The target was a hemerythrin family protein from Geothrix.

Target sequence: MSMVIWNPAWETGIPLIDQQHQALLAQFEALLVAIHENHPDDRIPPLLQFLADYVETHFALEEGLMQVADYPGFAGHKAIHDRMRARVGQLVEAARGNPATLTEEVIDFLTDWLLRHINEEDRRMAQHVHHAGGTQARPESGIVP

Starting minibinder sequence: GFEAFQKRVFDEFDRLVAAFTKAILASGLSELEKINRISNFYTRQMVKAVMASGRYRKALEAQ

This is the structural model for those sequences.
């Protein structure tokens, strides 16, 4: 049984963004598997290191695309990114004390990232980026299996 | 024991996902909306099942 499956509705149609989102999904699934197999503590430190690197590179790419496209939602989207950067920093710092206590917080954070941020904010951004590059939405924009 | 509890949790997960999927597929929603709702529900239920089993195992180890 796969614990997490890529949702085609999450596709932005921007290949590098979609690849980075799939990498995040793989980390989320690895943590769920580790919880199911009763060894989550092994996964928390490398996952948090992944997230610390990821929020810097991935969010900067999205913010750059939004700025180039004159995305009217940029300030709101960046504010969400800044809160997520701060939250990752808090989790990284807490893990230096006792990473075993963080499993639920990390799961909740990743679940909200997938089901809210990617599903809503990143897709809305991607729709604007595609419109800025053309006169109409592409047929494949985030939908076709 | 733990294995019986885990089985009950994942049997319920399977029932809930199957019932929700059937209801969504029978709806008038667009294909994208169907995929999105089914996938979000699956993910929420999987997280609940995995975390419930993990909490129960941790509680047994503390006894």
């Amino acid at each position: 049984m796969s614990m997490v499956i890529w949702n085609p509705a999450w596709e932005t149609g921007i290949p590098l963004i979609d690849q980075q989102h799939q990498a995040l999904l793989a980390q989320f699934e690895a943590l769920l598997v580790a919880i199911h197999e009763n060894h989550p503590d092994d996964r928390i430190p490398p996952l948090l290191q992944f997230l610390a690197d990821y929020v810097e590179t991935h969010f900067a790419l999205e913010e750059g695309l939004m700025q180039v496209a004159d995305y009217p939602g940029f300030a709101g989207h960046k504010a969400i990114h800044d809160r997520m950067r701060a939250r990752v920093g808090q989790l990284v710092e807490a893990a230096r004390g006792n990473p075993a206590t963080l499993t639920e917080e990390v799961i909740d954070f990743l679940t909200d990232w997938l089901l809210r941020h990617i599903n809503e904010e990143d897709r809305r951004m991607a729709q604007h980026v595609h419109h800025a590059g053309g006169t109409q939405a592409r047929p494949e924009s985030g939908i076709v299996p | 024991g733990f294995e019986a509890f885990q089985k009950r949790v994942f049997d319920e997960f399977d029932r809930l996902v199957a019932a929700f999927t059937k209801a969504i597929l029978a709806s008038g929603l667009s294909e994208l909306e169907k995929i999105n709702r089914i996938s979000n529900f699956y993910t929420r239920q999987m997280v609940k099942a995995v975390m419930a089993s993990g909490r129960y195992r941790k509680a047994l180890e503390a006894q």

All structures and binding outcomes described here came from computational prediction, and none was measured experimentally.

## Round 1: Ser27Leu

The first edit, Ser27Leu, changed a binder loop residue that had no lasting contact with the target. It was predicted to be advantageous, and the variant became the parent, the best design so far and the basis for further edits. Leu27 made no lasting contact either, so the interface did not explain the gain.

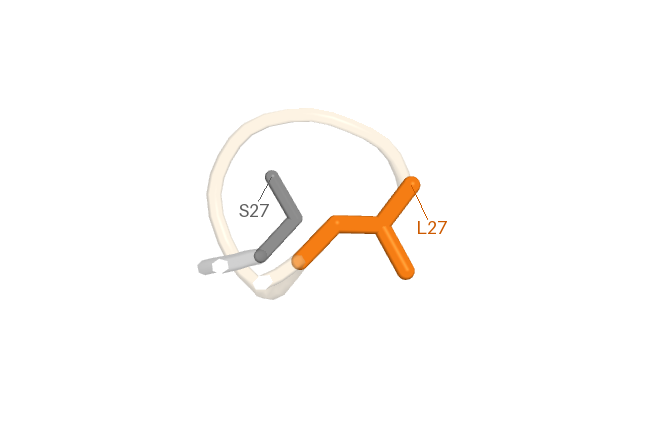
Ser27Leu, with no target residue near enough to draw; close-ups show the old side chain in gray, the new one in orange and target residues in blue. In every panel, a dashed line is a polar contact in that particular model; the text follows the consensus of the predictions, so the two can differ.

## Round 2: Asn36Asp

Asn36, in the binder's second helix, hydrogen bonded to target Asn7 and Asn119 and rested against target Ala9. Asn36Asp was predicted to be damaging, and the parent was kept.

Aspartate preserved the contacts with Asn7 and Ala9 and formed a salt bridge with target Arg123, but lost the bond to Asn119. An amide can both donate and accept hydrogen bonds, whereas a carboxylate only accepts them. The new charge pair apparently did not compensate for that lost versatility.

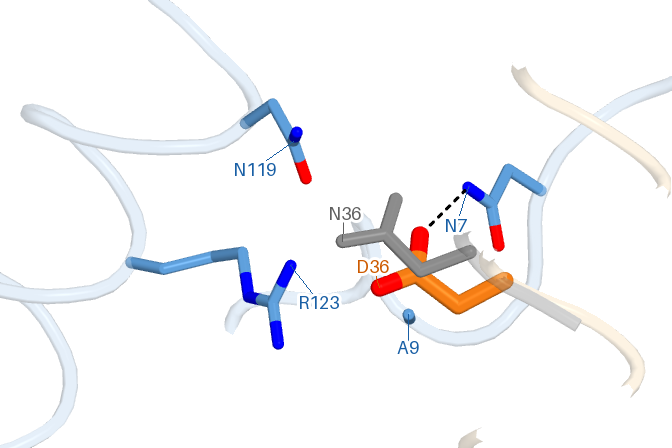
Asn36Asp with target Asn7, Ala9, Asn119 and Arg123.

## Round 3: Asn40Asp

Asn40Asp made the same substitution a helical turn later, where the binder's asparagine hydrogen bonded to target Asn7 and lay against target Leu115. The prediction was that this edit was damaging, so it was discarded.

Asp40 lost the hydrogen bond and only grazed Leu115. A charge is costly to strip of water, and beside a leucine it probably found little in return.

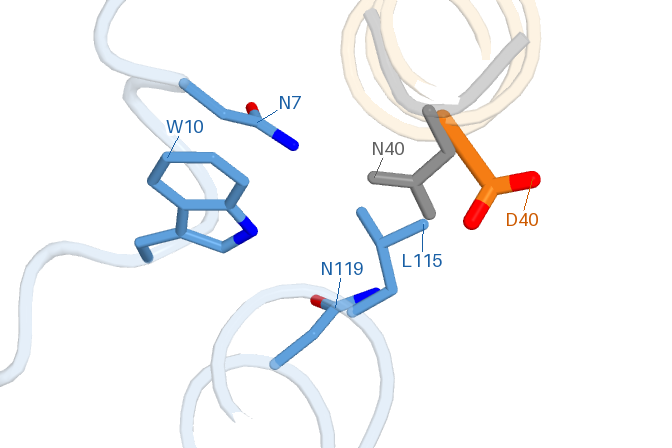
Asn40Asp with target Asn7, Trp10, Leu115 and Asn119.

## Round 4: Gln6Glu

In the binder's first helix, Gln6 only brushed target His36. Its replacement, Gln6Glu, was predicted to be severely damaging and was not retained.

Glu6 pressed against His36 and hydrogen bonded to it, while binder Phe10 lost contact with target Met1. These changes did not readily explain so large a penalty, and they showed that an added hydrogen bond need not improve a design.

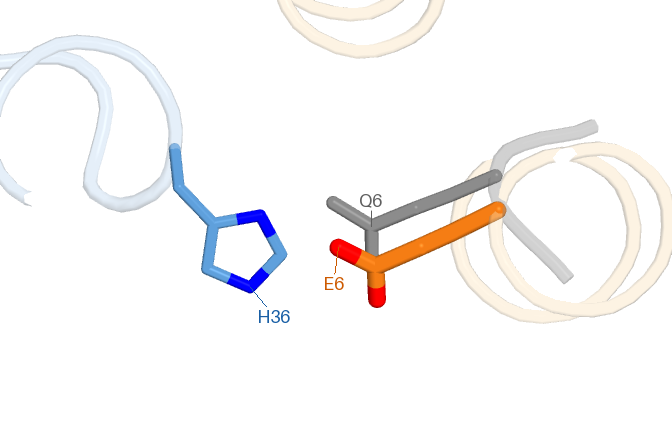
Gln6Glu with target His36.

## Round 5: Tyr42Trp

The edit Tyr42Trp altered a second-helix residue that hydrogen bonded to the backbone of target Ser2 and leaned on target Ile5. A strongly damaging effect was predicted, and the parent stood.

The variant could not be placed reliably on the target, so its contacts were unknown. Tryptophan lacks the tyrosine hydroxyl and has a broader ring system, either of which might have spoiled the fit against the target's N-terminal segment.

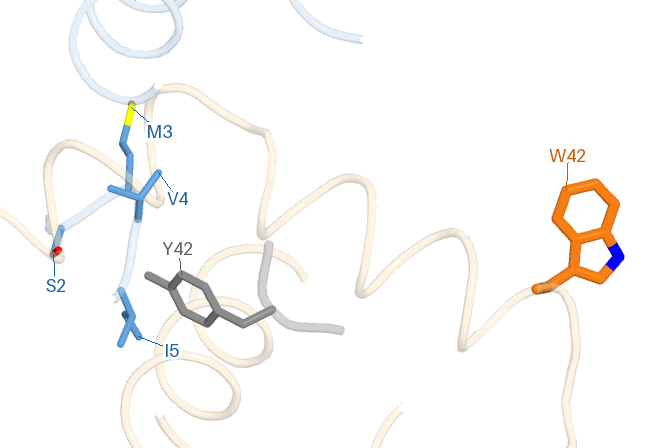
Tyr42Trp, with the variant laid onto the parent's pose, beside target Ser2, Met3, Val4 and Ile5.

## Round 6: Asn40Gln

Asn40Gln lengthened the binder side chain that touched target Asn7 and Leu115, while keeping its amide. This edit was predicted to be highly damaging and was set aside.

Gln40 hydrogen bonded to target Asn119 in place of its former contacts. Binder Tyr42 also lost its bond to target Ser2, and binder Met46 left target Met1. Together with round 3, this suggested that the site was sensitive to length as well as charge.

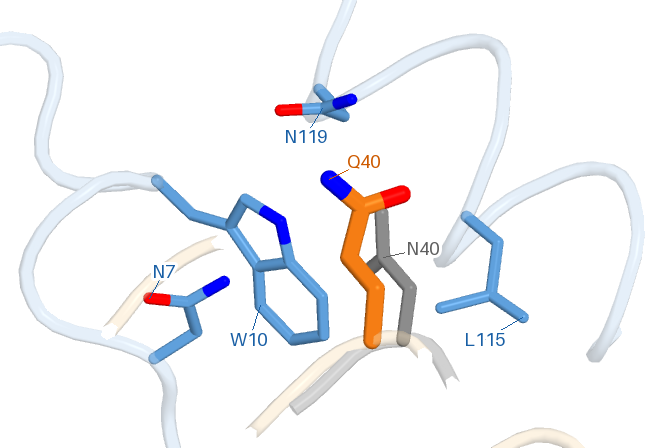
Asn40Gln with target Asn7, Trp10, Leu115 and Asn119.

## Round 7: Asn36His

With Asn36His, an imidazole ring replaced the binder amide that linked target Asn7 and Asn119 beside Ala9. The change was predicted to be very damaging, leaving the parent in place.

No dependable binding arrangement emerged. Histidine can also donate and accept hydrogen bonds, but its larger, rigid ring may have been unable to present those groups where the amide did.

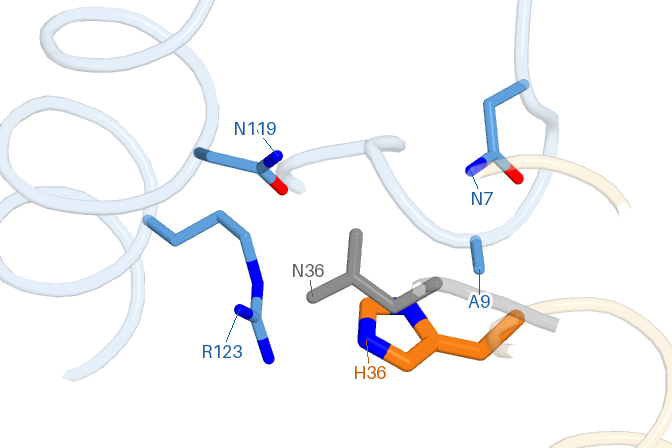
Asn36His with target Asn7, Ala9, Asn119 and Arg123.

## Round 8: Arg44Tyr

Arg44, in the binder's second helix, lay against target Leu115. Exchanging it through Arg44Tyr was predicted to be damaging, and the edit was dropped.

Tyr44 scarcely reached Leu115, and binder Tyr42 lost its contacts with target Ser2 and Ile5. An aromatic ring might seem a natural partner for leucine, but here it was probably too bulky or stiff to settle against it.

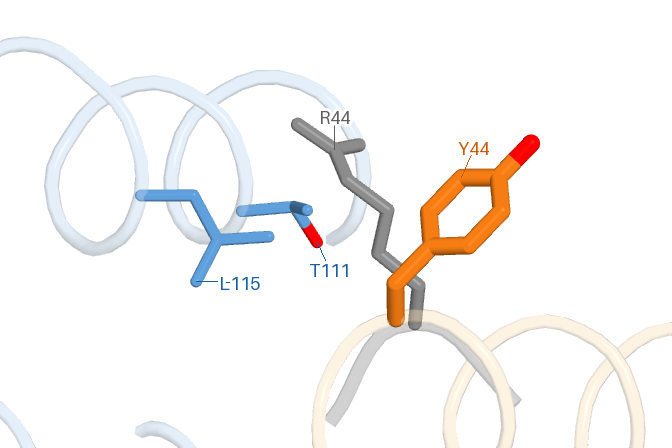
Arg44Tyr with target Thr111 and Leu115.

## Round 9: Gln6Asn, Met46Trp and Arg57His

This round combined Gln6Asn, Met46Trp and Arg57His. In the parent, Gln6 skimmed target His36, while the second-helix residues Met46 and Arg57 touched target Met1 and Met3, and target Asn38, respectively. The set was predicted to be severely damaging, and none of it was carried forward.

Asn6 remained marginal, and His57 kept Asn38 while bonding to the His36 backbone. Trp46 traded the target methionines for Ser2. Binder Phe10, Tyr42 and Thr43 lost contacts with target Met1, Ser2 and Phe28, respectively. Crowding by tryptophan was a plausible cause, though no edit was tested alone.

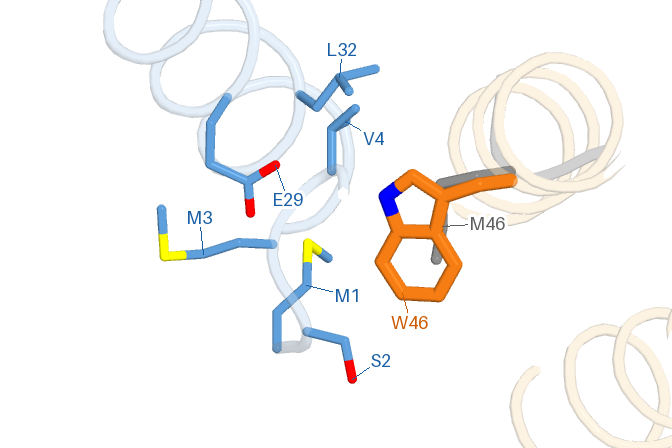
Met46Trp with target Met1, Ser2, Met3, Val4, Glu29 and Leu32.

## Round 10: Val47Ala

Val47Ala shortened a side chain in the middle of the binder's second helix that sat against target Phe28. The computed outcome was strongly damaging, so valine stayed.

Ala47 made only glancing contact with target Phe28, Leu32, Ile107 and Thr111. Binder Arg44 gained a salt bridge to target Asp112, but binder Ile35 lost target Pro8 and binder Asn40 lost its bond to target Asn7. Removing the valine's methyl groups probably left a largely hydrophobic pocket underfilled.

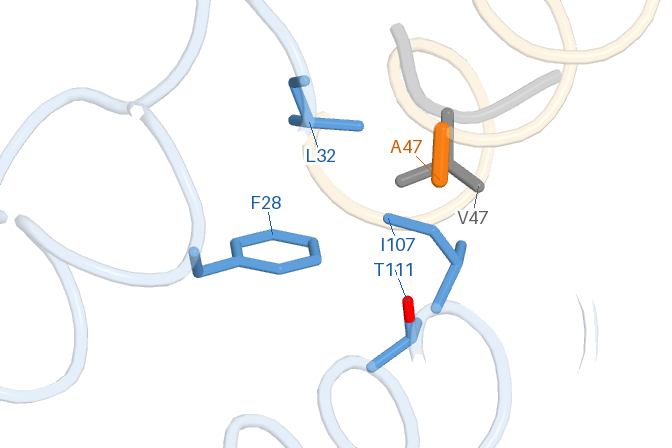
Val47Ala with target Phe28, Leu32, Ile107 and Thr111.

## Round 11: Gly54Trp

Farther along the same helix, binder Gly54 had no persistent contact with the target. Gly54Trp was predicted to be advantageous, and this variant became the parent.

Trp54 nestled against target Ile35, Asn38, Pro40 and Thr103 and hydrogen bonded to Asn38. Binder Val47 and Val50 gained contacts with target Leu32 and His36, respectively, although contacts with target Met1 and Ile5 were lost. The indole probably filled a vacant patch, covering nonpolar surface while offering its NH to a polar partner. Replacing glycine may also have steadied the helix.

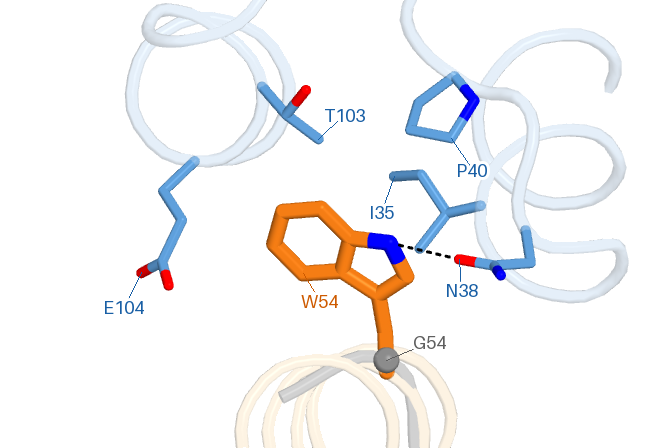
Gly54Trp with target Ile35, Asn38, Pro40, Thr103 and Glu104.

## Round 12: Gln6Leu, Asn40Ser and Arg57Thr

Gln6Leu, Asn40Ser and Arg57Thr were introduced together. Beforehand, Gln6 grazed target His36, Asn40 engaged target Asn7 and Leu115, and Arg57 rested on target Asn38. In combination they were predicted to be damaging, and the parent was unchanged.

Leu6 was as peripheral as glutamine had been. Ser40 made only faint contact with target Asn7, Leu115 and Asn119, as did Thr57 with Asn38. The shorter side chains probably fell short of their partners, but the loss could not be assigned to one edit.

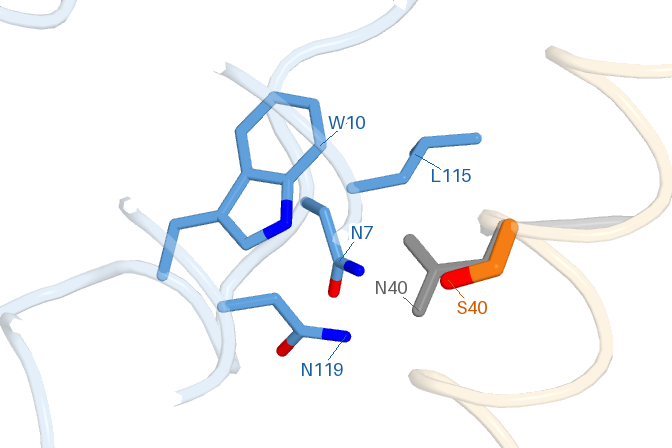
Asn40Ser with target Asn7, Trp10, Leu115 and Asn119.

## Round 13: Met51Lys, Trp54Ala and Glu61Ala

Met51Lys, Trp54Ala and Glu61Ala all fell in the later part of the binder's second helix. Met51 touched target Ile35, Glu104 and Ile107, Trp54 covered the patch around target Pro40, and Glu61 hydrogen bonded to target Asn38. Predicted to be damaging, the combination was not kept.

Lys51 stayed against Glu104 and formed a salt bridge with target Asp108, but gave up both isoleucines. Ala54 merely brushed Ile35, and Ala61 had no stable contact. Lost nonpolar packing probably outweighed the new charge pair, consistent with round 11, although the individual contributions were unresolved.

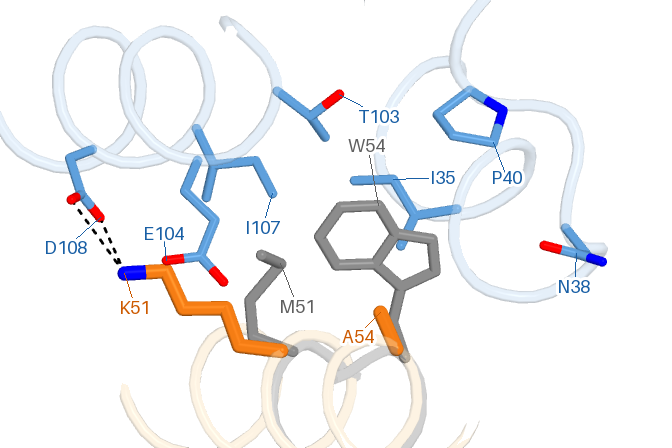
Met51Lys and Trp54Ala with target Ile35, Asn38, Pro40, Thr103, Glu104, Ile107 and Asp108.

## Round 14: Leu32Ile, Arg44Asn and Glu61Met

The binder's second helix next received Leu32Ile, Arg44Asn and Glu61Met. The original residues touched target Ala9, Leu115 and Asn38, respectively, the last through a hydrogen bond. These edits were predicted to be tolerated, with essentially no net change, so the parent was retained.

Ile32 contacted target Pro8 as well as Ala9, Asn44 still met Leu115, and Met61 made no regular contact. Binder Trp54 also reached target Glu104. Neither the Arg44 charge nor the Glu61 hydrogen bond seemed essential, though gains and losses could have cancelled.

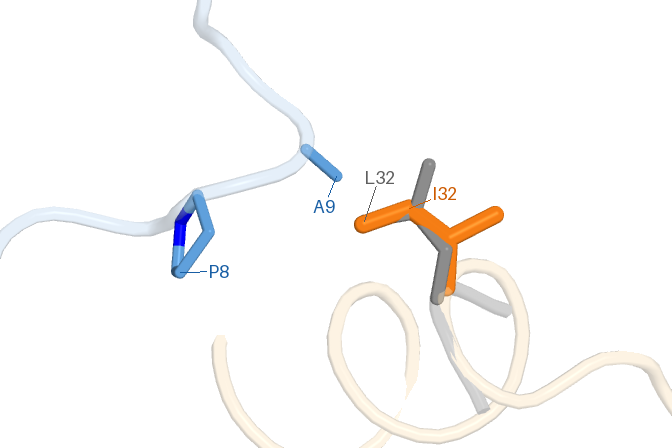
Leu32Ile with target Pro8 and Ala9.

## Round 15: Asn36Val

Asn36Val put a nonpolar side chain where the binder had bonded to target Asn7 and Asn119 and touched Ala9. This edit was predicted to be damaging and was rejected.

Val36 kept only the Ala9 contact. Binder Asn40 picked up a bond to Asn119, but binder Ile35 lost target Pro8. Since aspartate and histidine had also fared worse, the position appeared to need a compact, neutral group able to bond to both target asparagines.

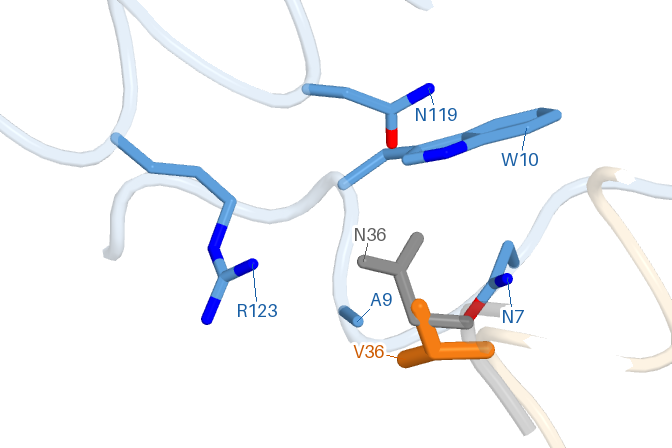
Asn36Val with target Asn7, Ala9, Trp10, Asn119 and Arg123.

## Round 16: Ala4Glu, Ser39His and Met46Leu

Ala4Glu, Ser39His and Met46Leu were made together. Ala4, in the binder's first helix, had no sustained target contact; in the second helix, Ser39 touched target Asn7 and Met46 touched target Met3. The combination was predicted to be advantageous and became the parent.

Glu4 stayed clear of the target, and Leu46 kept Met3. His39 retained Asn7, reached target Trp10 and hydrogen bonded to the backbone of target Ile5. Binder Tyr42 gained a bond to the Met3 backbone, and binder Arg44 a salt bridge to target Asp112. A firmer hold on the target's N-terminal segment was a likely reason, but no single edit could be credited.

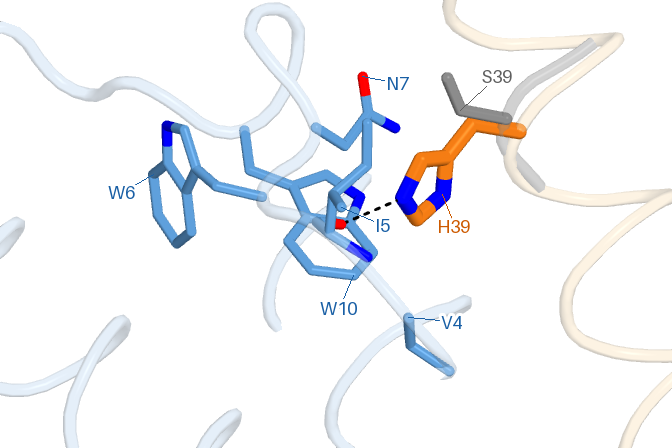
Ser39His with target Val4, Ile5, Trp6, Asn7 and Trp10.

## What the predictions favored

The best design carried Ala4Glu, Ser27Leu, Ser39His, Met46Leu and Gly54Trp. It was predicted to bind far better than the starting design, with a confidently modelled interface.

Final sequence: GFEEFQKRVFDEFDRLVAAFTKAILALGLSELEKINRIHNFYTRQLVKAVMASWRYRKALEAQ

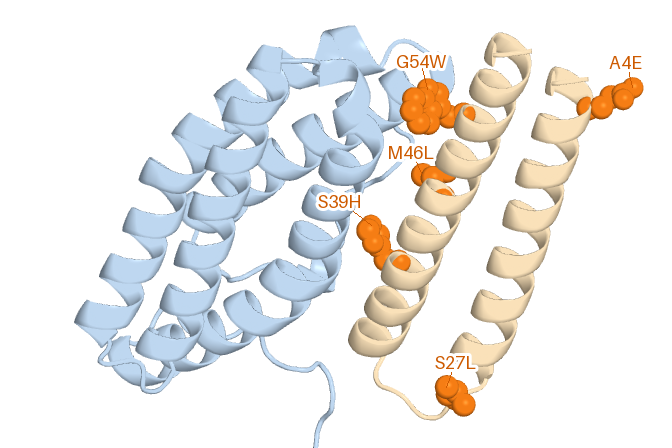
The final complex, with the target in pale blue, the binder in pale orange and side chains that differ from the start as orange spheres.

The binder's second helix carried nearly all of the interface. At its center, the predictions favored well-fitted, mostly nonpolar side chains: binder Thr43, Val47, Val50 and Met51 covered target Phe28, Leu32, Ile35, Ile107 and Leu115. Beyond them, a large aromatic residue at binder position 54 suited the patch formed by target Ile35, Asn38, Pro40 and Thr103.

Near target Asn7 and Asn119, the predictions favored asparagine at binder positions 36 and 40, although Asn40 had no steady contact in the final model. Along the target's N-terminal segment, they favored tyrosine over tryptophan at binder position 42, with His39 and Leu46 supported only as part of a combination. Binder positions 32, 44 and 61 appeared more permissive.

The changes to avoid were shrinking binder Val47, placing acidic residues at binder positions 6, 36 or 40, enlarging either interface asparagine, removing the polarity of Asn36, and putting tyrosine at position 44. A new salt bridge or hydrogen bond did not rescue designs that gave up close packing or well-placed existing bonds.